A binder for this site on ribosome-binding factor A from Nitrospirota faces a mixed chemical problem: helices that combine charged and greasy side chains, strands with backbone groups available for hydrogen bonding, and the loops between them.

Target: MHPFKRAQRVSGSLREDIAHVVLTKIKDPRLGFVTITDVSVAEDLKSARVFVSILKKENVEQSLKVLNSAAGFIRKEISKTLSMKVIPVLSFFEDKSMLYGSKIDKIFEKIHGDNHESTRESD

Starting nanobody: QVQLQESGGGLVQAGGSLRLSCAVSGSLFSLYALGWYRQAPGKQREFVASILPNGGTKYRDSVKGRFTISRDNAKNTVYLQMNSLKPEDTAVYYCNAINLYYRSGEPLQEYWGQGTQVTVSS

Backbone model:
Amino acid sequence: MHPFKRAQRVSGSLREDIAHVVLTKIKDPRLGFVTITDVSVAEDLKSARVFVSILKKENVEQSLKVLNSAAGFIRKEISKTLSMKVIPVLSFFEDKSMLYGSKIDKIFEKIHGDNHESTRESD
Amino acid sequence: QVQLQESGGGLVQAGGSLRLSCAVSGSLFSLYALGWYRQAPGKQREFVASILPNGGTKYRDSVKGRFTISRDNAKNTVYLQMNSLKPEDTAVYYCNAINLYYRSGEPLQEYWGQGTQVTVSS
């Protein structure tokens, strides 16, 4: 199998497993509400860049610190479900795509019960 | 597609209790943020409670201590236990699910149920 095709197949499965661990098993109160938007696995399968959207912009720096501090725990948890011999080392980055900004604010308002009208609503 | 079906609504006297259930189809339930909203006649829909995939919960202040949201990932079901009901809790209650597992460029996947009527008589 070509290394590029293997990395692409692993990226899809890895993204789902990372999302499951982050969304269901990270209970650190410093971690803001987060979504896993993309995973880029290196061709040698030894490292992966994990892109996240984090609700409430004031939480971004702290949430990335929590996620990167938990990278070893997350890697250990996903090793239980992957059939790979080598589990990539994970690094977490903010997904700075502006396409998610207004959508993320709407999710935040719904989940946290904020009744204030948002001045940032663009839809 | 993902379908949400509420049940458990009805007529109850003030001080009574009801338990709402919402069955959610699909294999990604464990990755949904789940919530309950309500809408009384002539009013805007308002947040009641939410529960995240990791179990974290939030409540509208007026229901704290009386309502409890919970989820059962094995049954793909979210619940709202409503105790000490008051006439002002009368509304149609809607289940909401937001898929937190989405890719860059995908539209937000948000789903609503049809609602279940809760009526609290004095």

All structures and effects here come from computation, not from experiment. Numbering runs sequentially along each chain, without an antibody scheme. Each trial modifies the parent sequence, the best nanobody so far. Replacements are always in the binder, and three-letter names denote target residues unless marked otherwise.

Problem. What follows from leucine 28 to arginine (CDR1), glycine 56 to arginine (CDR2) and arginine 103 to histidine (CDR3)? The leucine grazes Glu16, the glycine has no steady partner, and the arginine lies against the like-charged Arg15.

Solution. Predicted affinity increases, and all three are kept. Arginine 28 forms a salt bridge with Glu16, arginine 56 hydrogen-bonds to the Leu31 backbone, and the histidine to Arg15. Better charge matching may explain the gain.

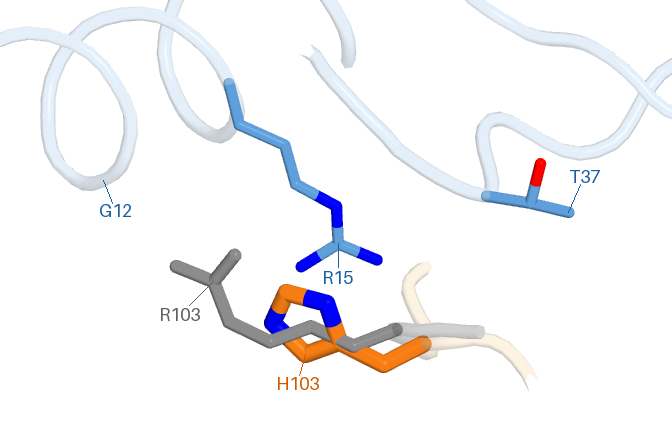
Arginine 103 to histidine near Arg15 and Thr37, with the old side chain gray, the new orange and target residues blue. The close-ups each come from a single predicted structure, whose polar contacts are dashed; a bond that most other predictions lack is treated as absent in the text.

Problem. How do proline 53 to lysine, tyrosine 59 to phenylalanine (both CDR2) and serine 104 to aspartate (CDR3) fare? The proline rests on Leu23 and Thr24, the tyrosine makes no lasting contact, and the serine meets Tyr100.

Solution. They are predicted to weaken binding greatly, so the parent stays. No reliable pose emerges, though lysine plausibly suits greasy Leu23 poorly.

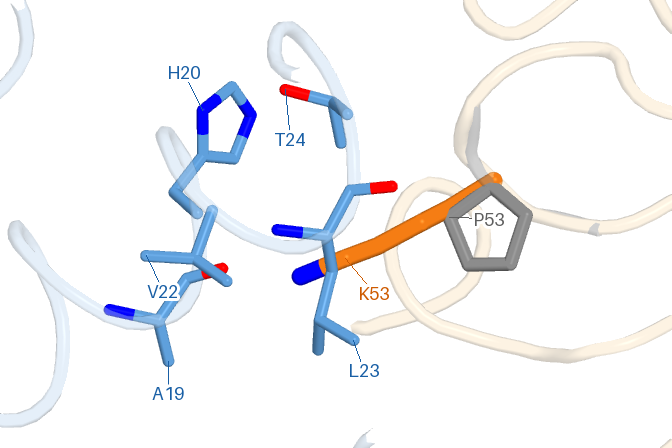
Proline 53 to lysine near Leu23 and Thr24, overlaid on the parent's pose.

Problem. What about leucine 52 to methionine (CDR2), tyrosine 101 to glutamine (CDR3) and histidine 103 to arginine? The leucine touches Phe33, the tyrosine covers Arg15, Glu16 and Ala19, and the histidine bonds to Arg15.

Solution. Predicted affinity decreases sharply, and the set is dropped. The binder's placement is uncertain; losing the tyrosine's broad ring is one possible cause.

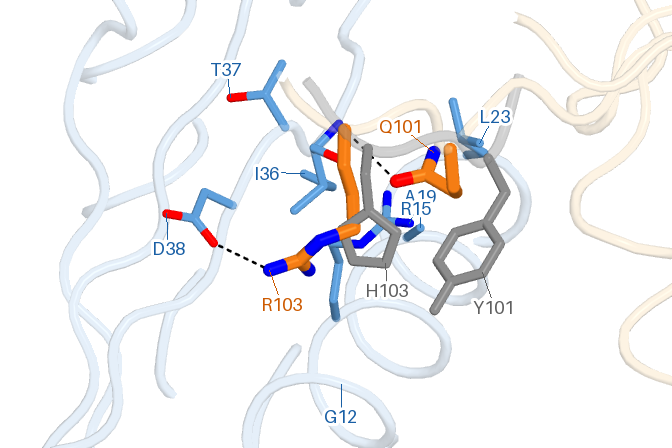
Tyrosine 101 to glutamine and histidine 103 to arginine, with Arg15, Ala19 and Asp38.

Problem. Suppose histidine 103 to arginine comes with leucine 31 to phenylalanine (CDR1) and tyrosine 102 to threonine (CDR3). The leucine contacts His20 and Leu23, and the tyrosine Thr35, Tyr100 and Lys103. What happens?

Solution. The trio is predicted to strengthen binding and carries forward. In a shifted pose, the phenylalanine also reaches Glu16 and Ala19, while the threonine retains Tyr100. Arginine 103 gains a salt bridge to Asp38, perhaps offsetting repulsion from Arg15.

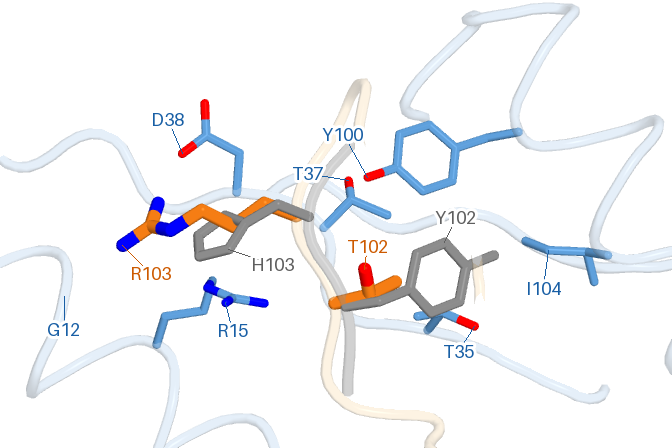
Tyrosine 102 to threonine and histidine 103 to arginine, with Arg15, Asp38 and Tyr100.

Problem. What comes of arginine 28 to tyrosine, lysine 58 to proline (CDR2) and threonine 102 to asparagine? The arginine pairs with Glu16, the lysine brushes Glu117, and the threonine meets Arg15 and Tyr100.

Solution. A large decrease in predicted affinity leaves the parent in place. No trustworthy model results, but tyrosine cannot supply the salt bridge, and proline may distort the backbone.

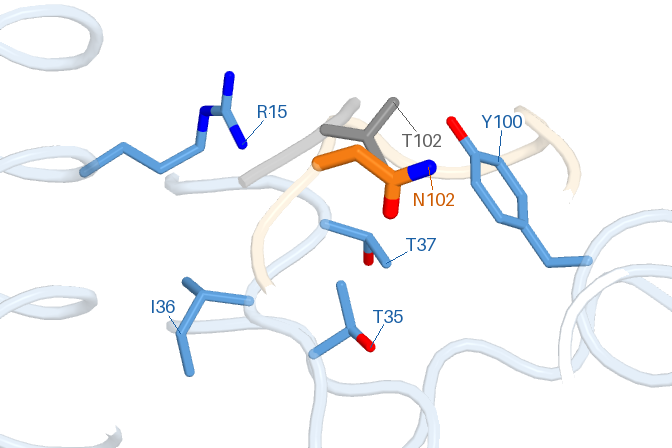
Threonine 102 to asparagine near Arg15 and Tyr100, overlaid on the parent's pose.

Problem. How do asparagine 54 to aspartate (CDR2), arginine 56 to leucine and serine 104 to glycine compare? The asparagine bonds to the Leu23 and Ile26 backbones, the arginine now pairs with Glu121, and the serine bonds to Asp95.

Solution. Predicted binding is much weaker, and none is kept. Without a dependable pose, the removal of hydrogen-bond donors from all three side chains is only a candidate explanation.

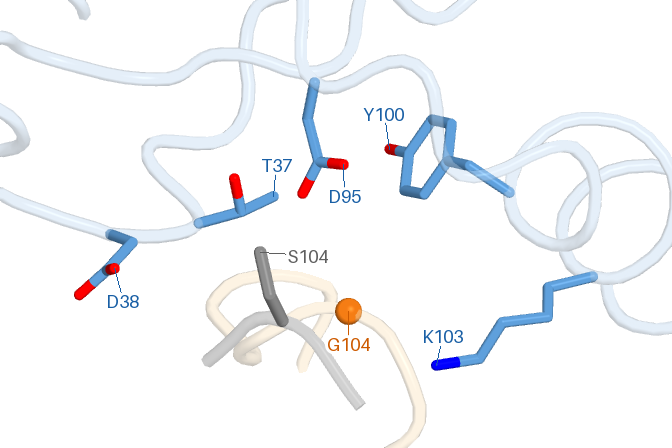
Serine 104 to glycine, with Asp38, Asp95 and Tyr100.

Problem. Within CDR3, what do isoleucine 98 to valine, asparagine 99 to proline and arginine 103 to histidine do? The isoleucine touches Ile111, the asparagine nothing consistently, and the arginine Arg15 and Asp38.

Solution. Predicted affinity increases, giving a new parent sequence. The pose shifts: valine meets Ile107 and Phe108, and histidine hydrogen-bonds to both Arg15 and Asp38. The binder's Leu100 gains a backbone bond with Ile36. Proline only skims Thr35 but may stiffen the loop for this pairing.

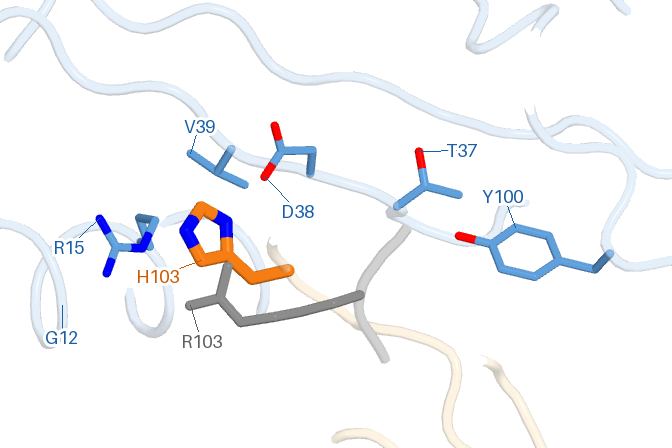
Arginine 103 to histidine, with Arg15, Thr37 and Asp38.

Problem. What is the effect of phenylalanine 31 to methionine, serine 50 to valine (CDR2) and asparagine 96 to isoleucine (CDR3)? The ring covers Glu16, Ala19 and His20, the serine bonds to the Ile111 backbone, and the asparagine grazes Ile111.

Solution. Predicted affinity is essentially unchanged, and the parent stays. Methionine trades Glu16 for Leu23, valine keeps Ile111 without the hydrogen bond, and isoleucine reaches Ile107. Gains and losses may cancel.

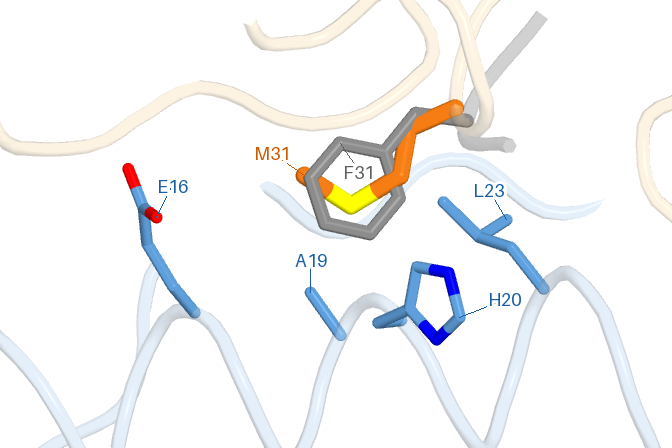
Phenylalanine 31 to methionine, with Glu16, Ala19, His20 and Leu23.

Problem. What if serine 50 to valine accompanies asparagine 54 to methionine? The serine bonds to Ile111; the asparagine bonds to Leu23 and Ile26 and touches Thr24.

Solution. The pair makes little predicted difference and is not adopted. Valine still touches Ile111. Methionine exchanges Ile26 for Lys27 but preserves the Leu23 bond, which needs only backbone atoms and so may tolerate different side chains.

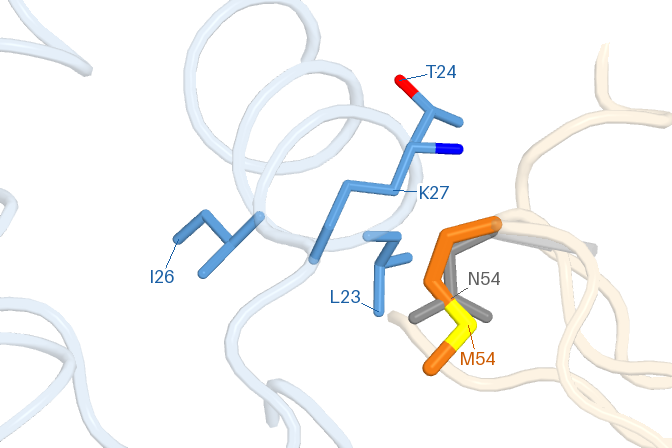
Asparagine 54 to methionine, with Leu23, Thr24, Ile26 and Lys27.

Problem. How do tyrosine 101 to valine and serine 104 to threonine perform? The tyrosine lies on Glu16, Ala19 and Ile36, and the serine's backbone bonds to Asp38.

Solution. They are predicted to weaken binding severely and are discarded. Both new residues make only glancing contacts, and the binder's Ser30 loses a hydrogen bond to His20. Valine is probably too short to span helix and strand.

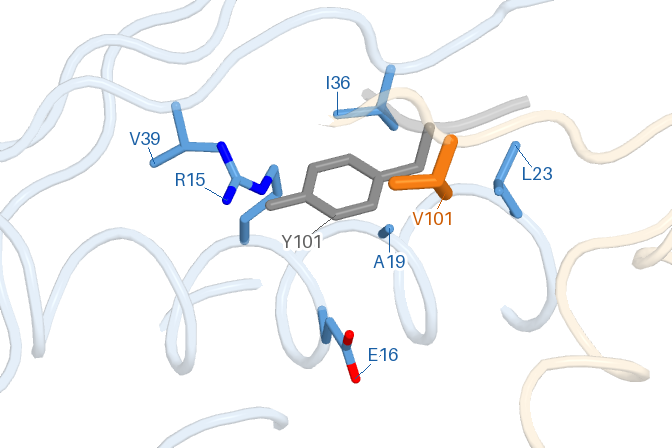
Tyrosine 101 to valine, with Glu16, Ala19 and Ile36.

Problem. What results from alanine 33 to tyrosine (CDR1), asparagine 54 to valine and threonine 102 to tryptophan? The alanine skims Ile111, the asparagine holds Leu23, Thr24 and Ile26, and the threonine bonds to the Ile36 backbone.

Solution. Predicted affinity decreases steeply, so the parent remains. Tyrosine reaches Asp114, valine keeps Leu23, and tryptophan covers Thr35, Tyr100 and Ile104. However, the pose shifts, and bonds to Ile26, Asp38 and, from position 102, Ile36 disappear. The added bulk may displace the binder.

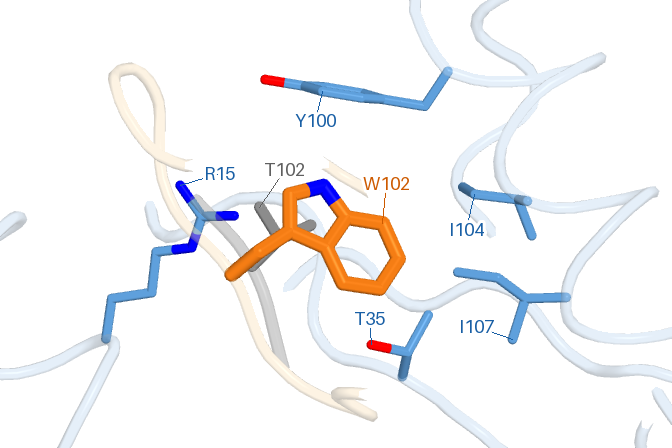
Threonine 102 to tryptophan near Thr35, Tyr100 and Ile104, with the parent overlaid on the new pose.

Problem. What about leucine 52 to phenylalanine, leucine 100 to tyrosine (CDR3) and serine 104 to aspartate? Leucine 52 touches Phe33, leucine 100 nestles among Leu23, Phe33 and Phe108, and the serine bonds to Asp38.

Solution. Much weaker binding is predicted, with no credible pose, and the set is rejected. Tyrosine may overfill a greasy space, or aspartate may repel Asp38.

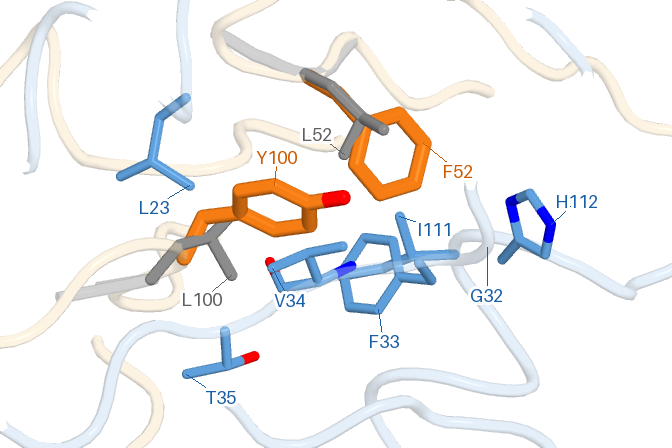
Leucine 100 to tyrosine and leucine 52 to phenylalanine near Leu23, Phe33 and Ile111, overlaid on the parent's pose.

Problem. How do arginine 28 to asparagine, tyrosine 101 to histidine and threonine 102 to methionine fare? The old residues hold, respectively, Glu16; Glu16, Ala19 and Ile36; and Ile36 and Tyr100.

Solution. Predicted affinity decreases heavily, and the parent stands. The binder docks differently, with histidine on Phe51 and Asp95 and methionine at Glu94 and Lys96. Giving up both grips on Glu16 may unseat it.

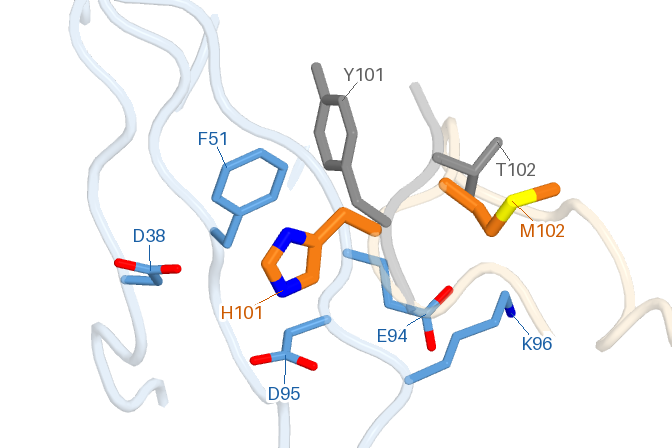
Tyrosine 101 to histidine and threonine 102 to methionine near Phe51, Glu94 and Asp95, with the parent overlaid on the new pose.

Problem. What follows from leucine 52 to isoleucine, threonine 102 to tyrosine and serine 104 to methionine? These positions contact Phe33, Ile36 and Tyr100, and Asp38, respectively.

Solution. Predicted binding holds about level, and the parent is retained. Isoleucine keeps Phe33, while tyrosine keeps the Ile36 bond and adds Thr35 and Ile104, perhaps compensating for methionine's loss of Asp38. Position 102 can evidently accommodate a ring.

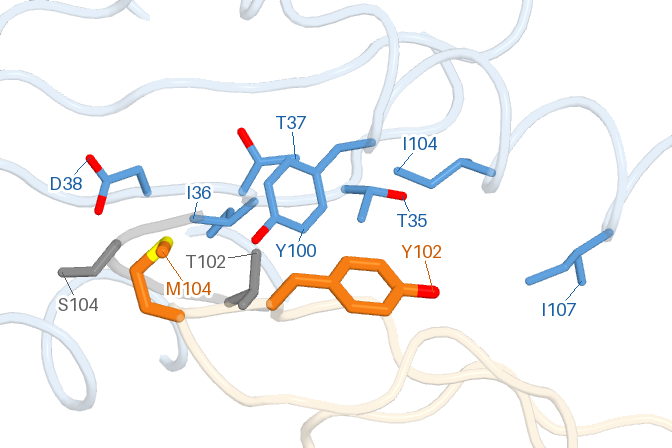
Threonine 102 to tyrosine and serine 104 to methionine, with Ile36, Asp38 and Tyr100.

Problem. What do leucine 52 to phenylalanine and valine 98 to methionine do together? The leucine touches Phe33, and the valine Ile107 and Phe108.

Solution. They are predicted to strengthen binding, and both are kept. Phenylalanine extends to Phe108 and Ile111, and methionine adds Ile111, probably filling this hydrophobic patch more completely. The earlier loss with phenylalanine 52 therefore more likely reflects its companion replacements.

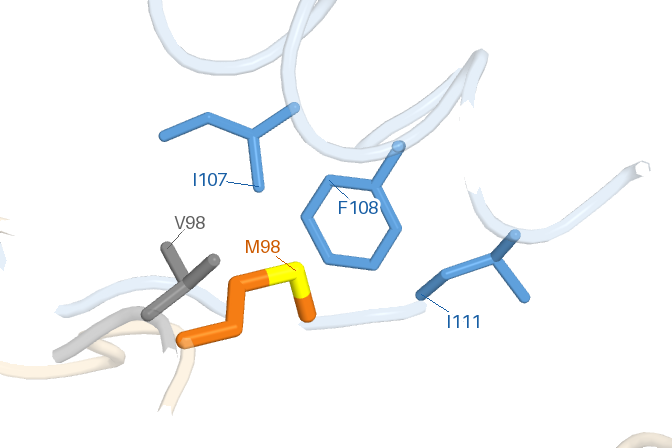
Valine 98 to methionine, with Ile107, Phe108 and Ile111.

This design is the best overall, with a confidently modelled interface and predicted binding far stronger than at the start: QVQLQESGGGLVQAGGSLRLSCAVSGSRFSFYALGWYRQAPGKQREFVASIFPNGRTKYRDSVKGRFTISRDNAKNTVYLQMNSLKPEDTAVYYCNAMPLYTHSGEPLQEYWGQGTQVTVSS

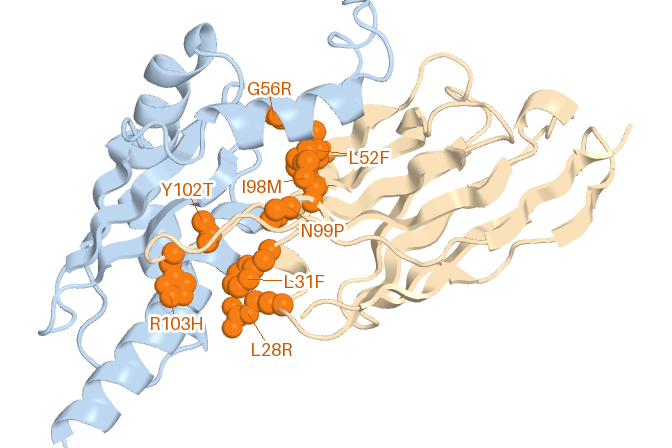
The final complex, with the target pale blue, the binder pale orange and side chains that differ from the start as orange spheres.

The predictions favor large hydrophobic side chains at binder positions 52 and 98, over Phe33, Ile107, Phe108 and Ile111. Along the Glu16 helix, they favor arginine at 28, phenylalanine or methionine at 31, proline at 53 and tyrosine at 101. Leucine 100 and threonine 102 pair with the Ile36 backbone, alongside proline 99 and histidine 103, while asparagine 54 and arginine 56 bond to the backbone at Leu23, Ile26 and Leu31.

Binder positions 50 and 54 show some tolerance. The predictions discourage removing the charge at 28, shrinking 101 or placing aspartate at 104, near Asp38. Since replacements always come in groups, each of these preferences remains an inference.